Researcher: The target is a bacterial BHLH domain-containing protein: MGQVIHFKELHQARRRRSEKASMEQCVGLLEWNLKRSLDHYFSSPPEEKSIRATQIRKLSEILEYALRLL

The starting antibody Fv, numbered sequentially along each chain, is: VH: EVQLEESGPELVKPGASVKISCKASGYTYTFRFANWLRQKPGQGLEWIGWVLIGITNYNEKFKDKATLTADTSSSIVYMHLSSLTSDDNAVYFCTRRSFYHPLYYWGEGTLLTVSS VL: DILMTQTPLSLPVSLGDQASISCRSSQSLVLSNGNNLLEWYLQKPGQSPTLLIYKASNRFSGVPDRFSGSGSGTDFTLKISRVEAEDLGVYYCFQDLGSPTTFGAGTKLEVK

Modeller: Every structure and outcome here is computed, not measured in an assay.

Researcher: Does F to L at heavy position 33 raise binding?

Modeller: It doesn't; predicted binding falls. Heavy F33, in CDR-H1, rests against target L63, E64 and L67. The leucine mutant cannot be placed reliably, so the cause is unclear.

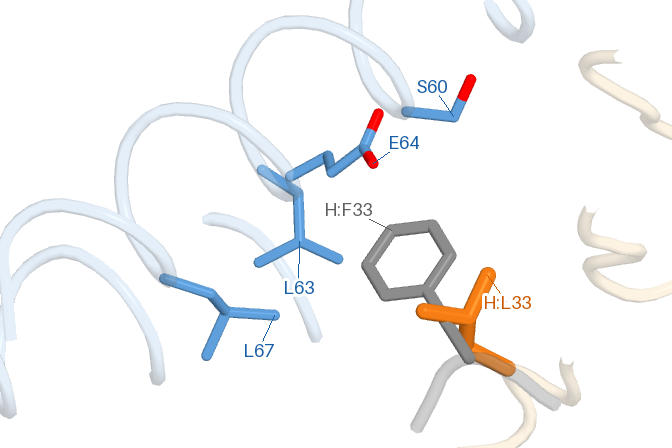
F to L at heavy 33, overlaid on the earlier pose, with the old side chain gray, the new one orange, and target S60, L63, E64 and L67 blue. In every panel, a dashed line is a polar contact in that particular model; some don't hold up in repeat predictions, and the text doesn't count them.

Researcher: True or false: F to I at heavy position 31 makes binding less tight than the baseline's.

Modeller: True, as predicted. This CDR-H1 ring lies along target E31 and K35. Isoleucine may cover them less well, but the mutant's placement is too uncertain to tell.

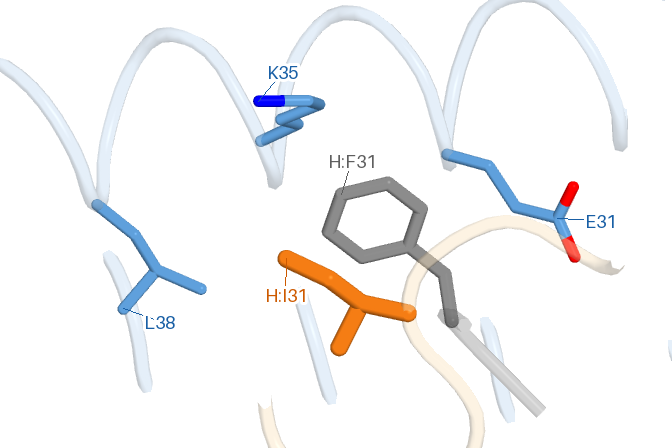
F to I at heavy 31, with target E31, K35 and L38.

Researcher: With F to I at heavy position 31, F to R at heavy 99 and D to N at light 96 together, would the binder hold more firmly?

Modeller: Yes, far more firmly in the prediction, and this becomes the baseline. In CDR-H3, heavy F99 touched target E24, V27 and L70; arginine keeps L70 and forms a salt bridge with E31. Heavy I31 only grazes target L34. Light N96, in CDR-L3, keeps a backbone hydrogen bond to target R68 but gives up the salt bridge. Heavy R97 also pairs with target E64. Better charge matching is plausible, though no substitution can take sole credit.

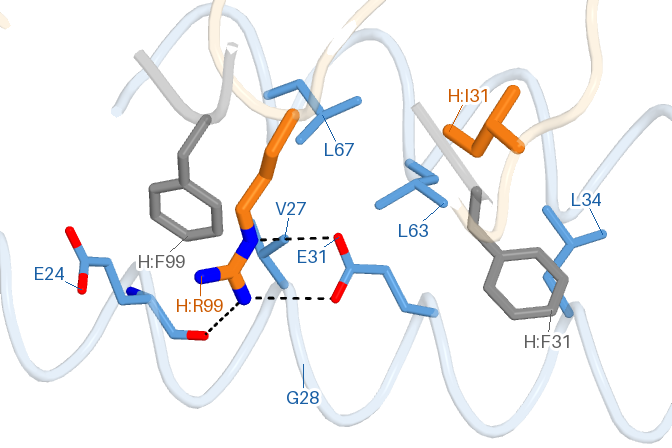
F to R at heavy 99 and F to I at heavy 31, with target E24, V27, E31 and L34.

Researcher: Would P to I at heavy position 102 strengthen the grip?

Modeller: No, it weakens the predicted grip. Neither side chain steadily touches the target, yet heavy R97 loses target L67 and heavy R99 loses L70. Proline restricts the backbone, so it may hold CDR-H3 in a useful shape.

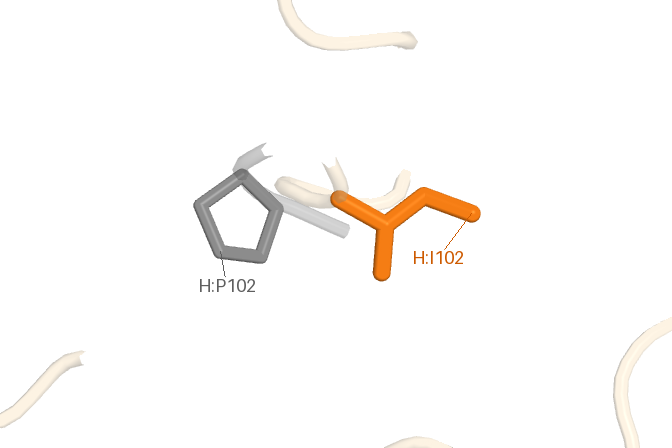
P to I at heavy 102, with no target residue close enough to draw.

Researcher: Suppose we have R to L at heavy position 99, Y to L at heavy 100 and N to D at light 96. Is the binder poorer?

Modeller: Yes, it is predicted to be much poorer. Heavy 99 trades its salt bridge with target E31 and its L70 contact for a contact with L67. Heavy 100 keeps target L70 but loses its hydrogen bond to E24. Light D96 regains the salt bridge to target R68, which apparently cannot make up for leaving those glutamates unpaired.

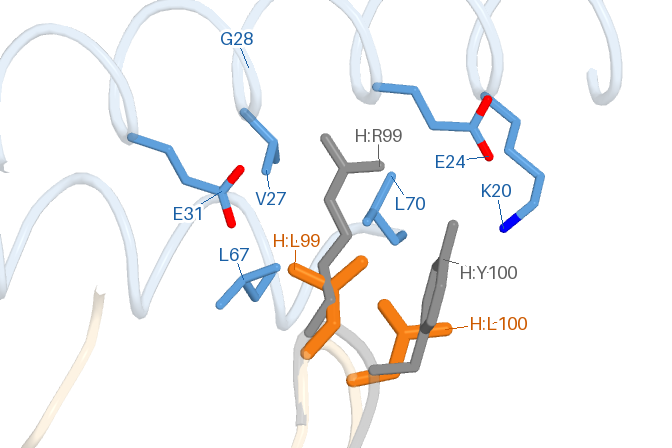
R to L at heavy 99 and Y to L at heavy 100, with target E24, E31, L67 and L70.

Researcher: Say whether R to K at heavy position 97 raises binding.

Modeller: It doesn't; it lowers predicted binding. Lysine keeps this CDR-H3 salt bridge to target E64 but loses L67, and heavy R99 slips off target L70. Arginine's longer reach and flat tip seem to matter beyond its charge.

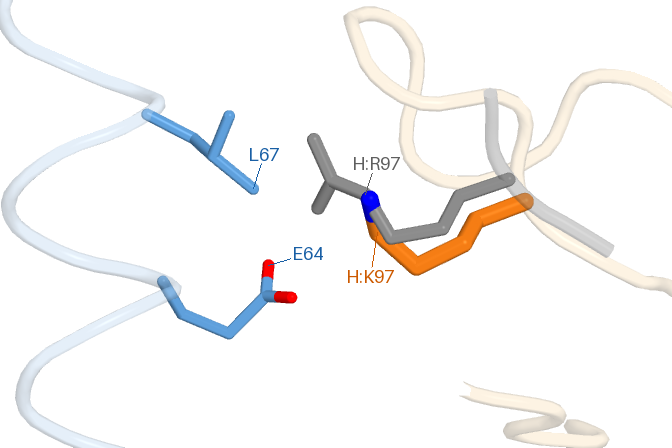
R to K at heavy 97, with target E64 and L67.

Researcher: True or false: the mutant with I to M at heavy position 53 binds less tightly.

Modeller: False; predicted binding is roughly equal, so the baseline stays. In CDR-H2, isoleucine meets target L38, Y41 and F42, and methionine keeps L38 and F42. Target E64 loses its salt bridge to heavy R97 but gains a hydrogen bond from heavy W50. The hydrophobic patch appears to tolerate either shape.

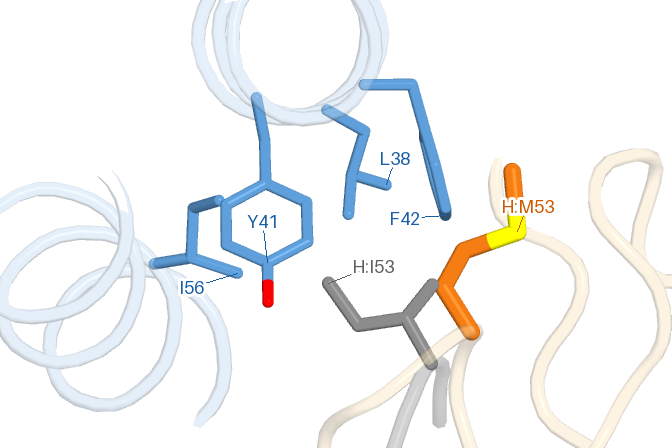
I to M at heavy 53, with target L38, Y41 and F42.

Researcher: With only R to L at heavy position 99, would it hold more firmly?

Modeller: No, far less firmly by the prediction. No dependable placement emerges, so leucine's contacts are unknown. It cannot replace arginine's salt bridge to target E31, which probably explains why this substitution alone is so costly.

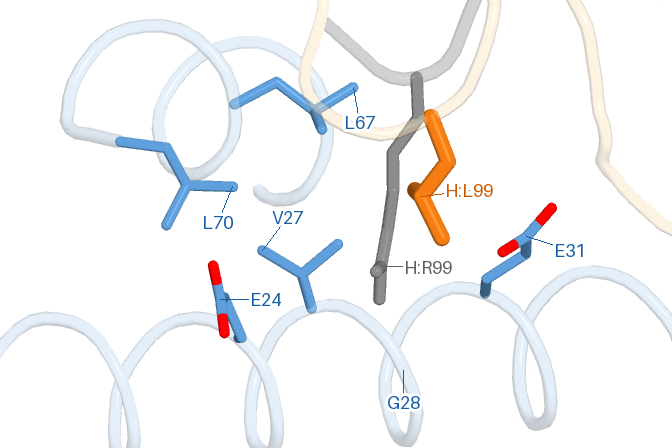
R to L at heavy 99, with target E24, E31, L67 and L70.

Researcher: Would R to T at heavy position 99 strengthen the grip?

Modeller: No, the modelled grip weakens. Threonine only brushes target L67 and L70, with no link to E31, and heavy R97 loses its salt bridge to target E64. A short polar side chain seems no substitute for a long, positive one.

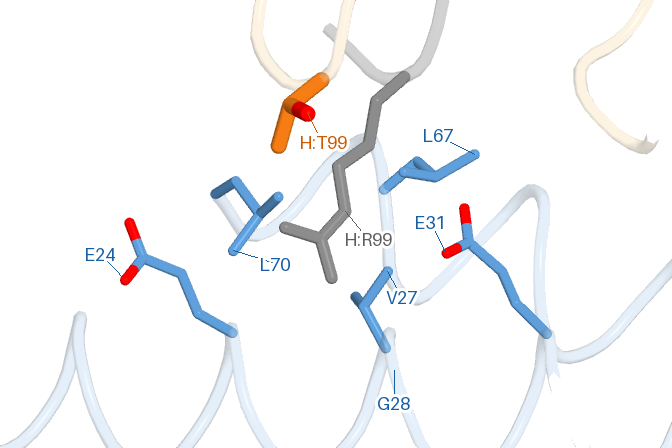
R to T at heavy 99, with target E31, L67 and L70.

Researcher: Suppose we combine Y to R at heavy position 29, F to Y at heavy 33 and L to A at light 37. Is it a poorer binder?

Modeller: Yes, a far poorer one in the prediction. Heavy Y29, in CDR-H1, lay against target E31 and hydrogen-bonded to it; arginine finds no lasting partner. Light 37, in CDR-L1, loses target R68, and light N35 loses its hydrogen bond to that residue's backbone. Heavy Y33 gives up target S60 but hydrogen-bonds to E64. This mutant cannot separate the effects.

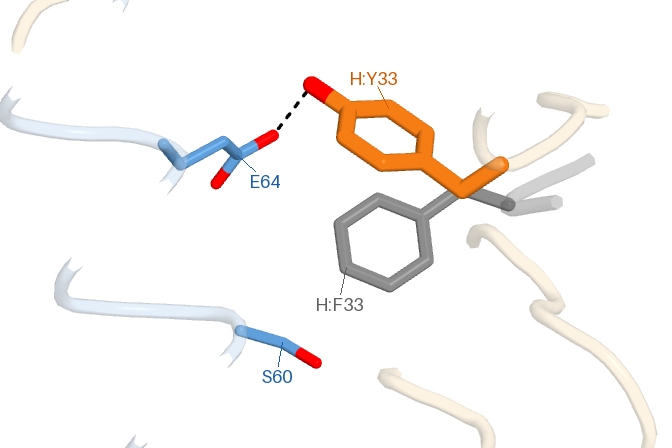
F to Y at heavy 33, with target S60 and E64.

Researcher: Does combining F to I at heavy position 33, I to L at heavy 53 and N to W at light 96 raise binding?

Modeller: It doesn't; predicted binding is flat, and none is kept. Heavy 33 loses target S60 and E64, while heavy 53 keeps L38 and F42 but drops Y41. Light W96 retains the backbone hydrogen bond and also leans on target R68. Heavy W50 replaces heavy R97 at target E64. Gains and losses may cancel.

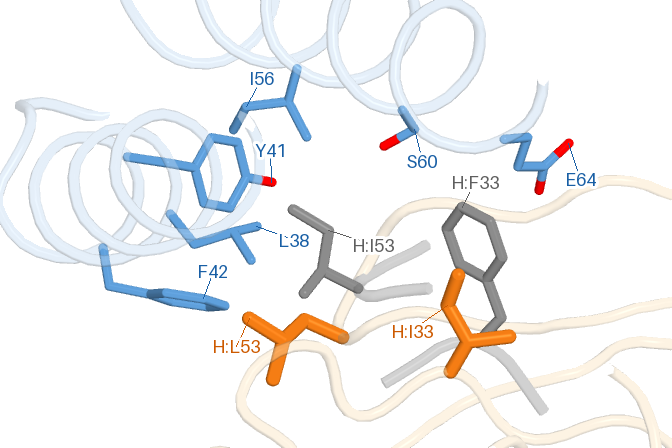
I to L at heavy 53 and F to I at heavy 33, with target L38, F42, S60 and E64.

Researcher: True or false: L to N at light position 31 gives looser binding.

Modeller: True, the model has it binding less tightly. This CDR-L1 leucine sits against target R68 and L69. Asparagine exchanges that for a hydrogen bond to the R68 backbone, while light N35 loses its own. Nonpolar contact seems to be sacrificed for no net polar gain.

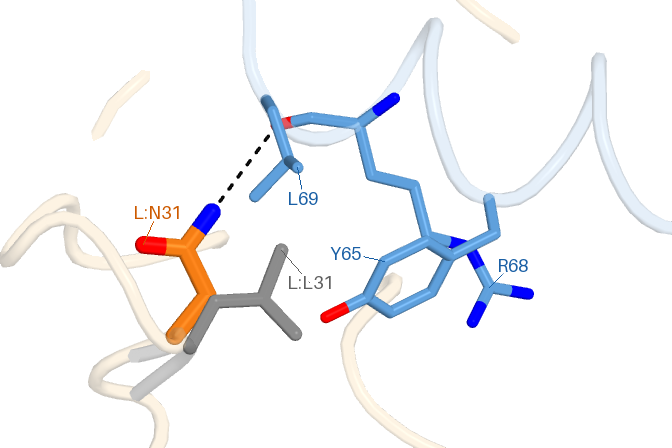
L to N at light 31, with target Y65, R68 and L69.

Researcher: Given R to F at heavy position 99, Y to K at heavy 100 and N to D at light 96, would it hold more firmly?

Modeller: No, it is predicted to hold far less firmly, and its position on the target is unresolved. The side chains that bonded to target E31 and E24 are both replaced. Moving the positive charge along by one residue apparently does not compensate, at least in this combination.

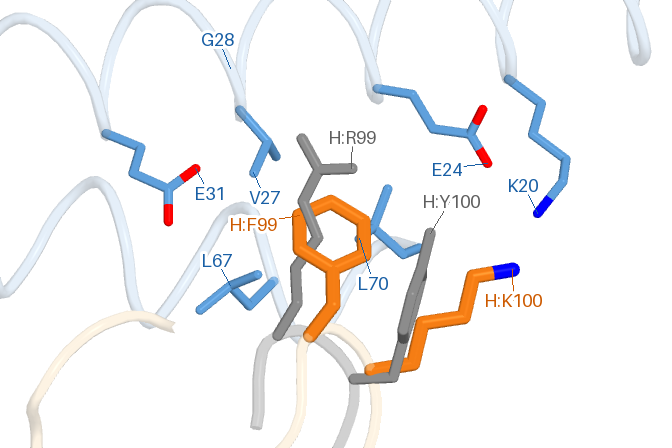
R to F at heavy 99 and Y to K at heavy 100, with target E24, E31 and L70.

Researcher: Would F to Y at heavy position 33, by itself, strengthen the grip?

Modeller: Yes, predicted binding strengthens, making this the baseline. Its own contacts don't explain why: phenylalanine met target S60 and E64, whereas tyrosine only skims E64. CDR-H1 may settle differently, since heavy Y29 gains target L67, heavy T30 gains L34 and heavy I31 gains E64, though CDR-H2 and CDR-H3 lose some contact. The earlier mutant containing this tyrosine therefore probably suffered from its other substitutions.

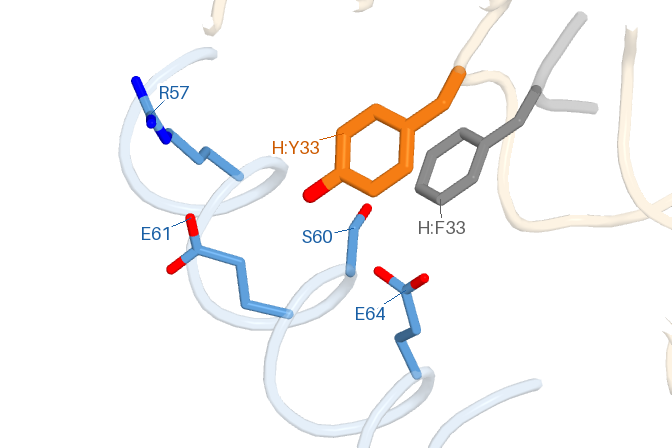
F to Y at heavy 33, with target R57, S60, E61 and E64.

Researcher: Suppose F to A at light position 60 is present. Does the binder become poorer?

Modeller: No, it is predicted to be about as good, and phenylalanine stays. Neither residue at this CDR-L2 position keeps in touch with the target. New contacts elsewhere, such as heavy L52 with target R57, bring no clear benefit.

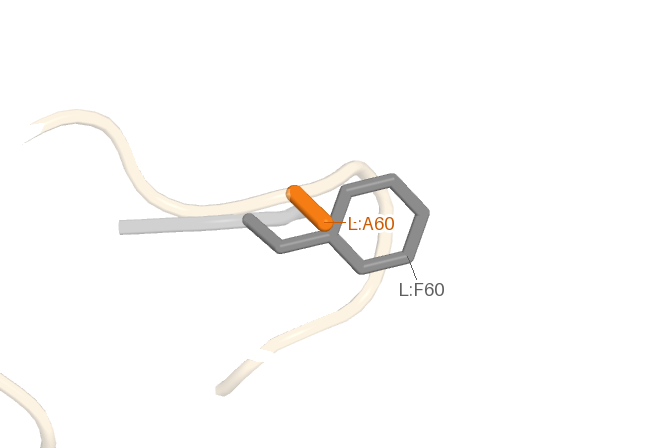
F to A at light 60, with no target residue close enough to draw.

Researcher: Say whether Y to L at heavy position 29 raises binding.

Modeller: It doesn't; computed binding drops. Tyrosine hydrogen-bonds to target E31 and touches L67, and leucine holds neither. Heavy I31 also shifts from target L63 and E64 to K35 and L38. Since arginine also made no contact here, the ring and hydroxyl together probably anchor the loop.

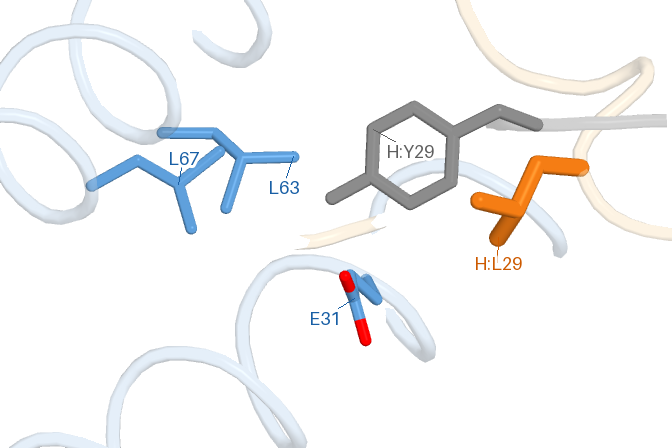
Y to L at heavy 29, with target E31, L63 and L67.

Researcher: True or false: I to L at heavy position 31 makes binding less tight.

Modeller: False; it is predicted to bind more tightly and is kept. Leucine retains target L63 and E64 and adds L34 and S60. Heavy I53 regains target F42, heavy I55 regains I56 and heavy R97 regains L67. Branching farther from the backbone may let leucine fit better between these helical stretches.

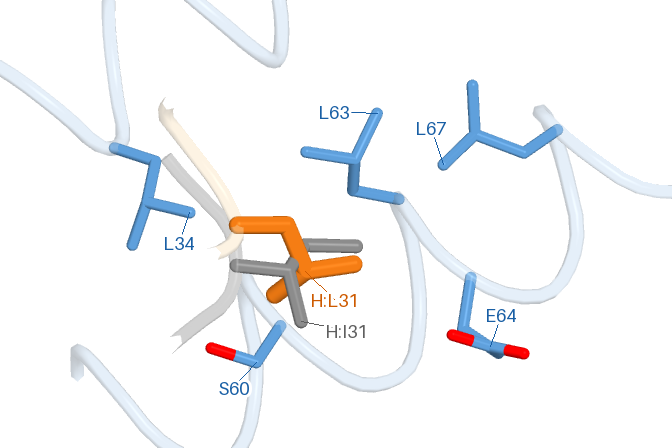
I to L at heavy 31, with target L34, S60, L63 and E64.

Researcher: Which design is best overall?

Modeller: That last mutant: VH: EVQLEESGPELVKPGASVKISCKASGYTYTLRYANWLRQKPGQGLEWIGWVLIGITNYNEKFKDKATLTADTSSSIVYMHLSSLTSDDNAVYFCTRRSRYHPLYYWGEGTLLTVSS VL: DILMTQTPLSLPVSLGDQASISCRSSQSLVLSNGNNLLEWYLQKPGQSPTLLIYKASNRFSGVPDRFSGSGSGTDFTLKISRVEAEDLGVYYCFQNLGSPTTFGAGTKLEVK

Relative to the start, it has F to L at heavy 31, F to Y at heavy 33, F to R at heavy 99 and D to N at light 96. Its predicted binding is far better, with moderate confidence in the interface.

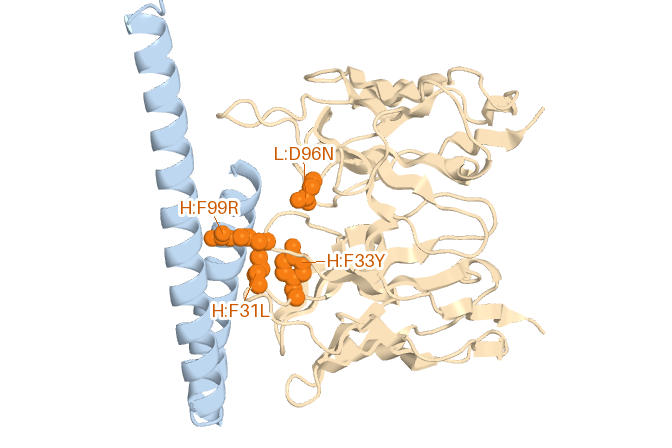
The final complex, with the target pale blue, the binder pale orange and the changed side chains as orange spheres.

Researcher: What does this target want from a binder?

Modeller: The predictions favor arginines and tyrosines facing its glutamates. In the final design, heavy R99 pairs with target E24 and E31, heavy R97 pairs with E64, and heavy Y29 and Y33 hydrogen-bond to E31 and E64 respectively.

They also favor nonpolar side chains around those bonds: leucine at heavy 31 against target L34 and L63, isoleucine or methionine at heavy 53 near F42, and leucine at light 31 against R68 and L69. Light-chain asparagines hydrogen-bond to the target's C-terminal backbone, and a salt bridge to R68 looks dispensable.

They argue against uncharged residues at heavy 99, lysine at heavy 97, leucine at heavy 29, asparagine at light 31, and isoleucine in place of heavy P102, which seems to matter without steadily touching the target.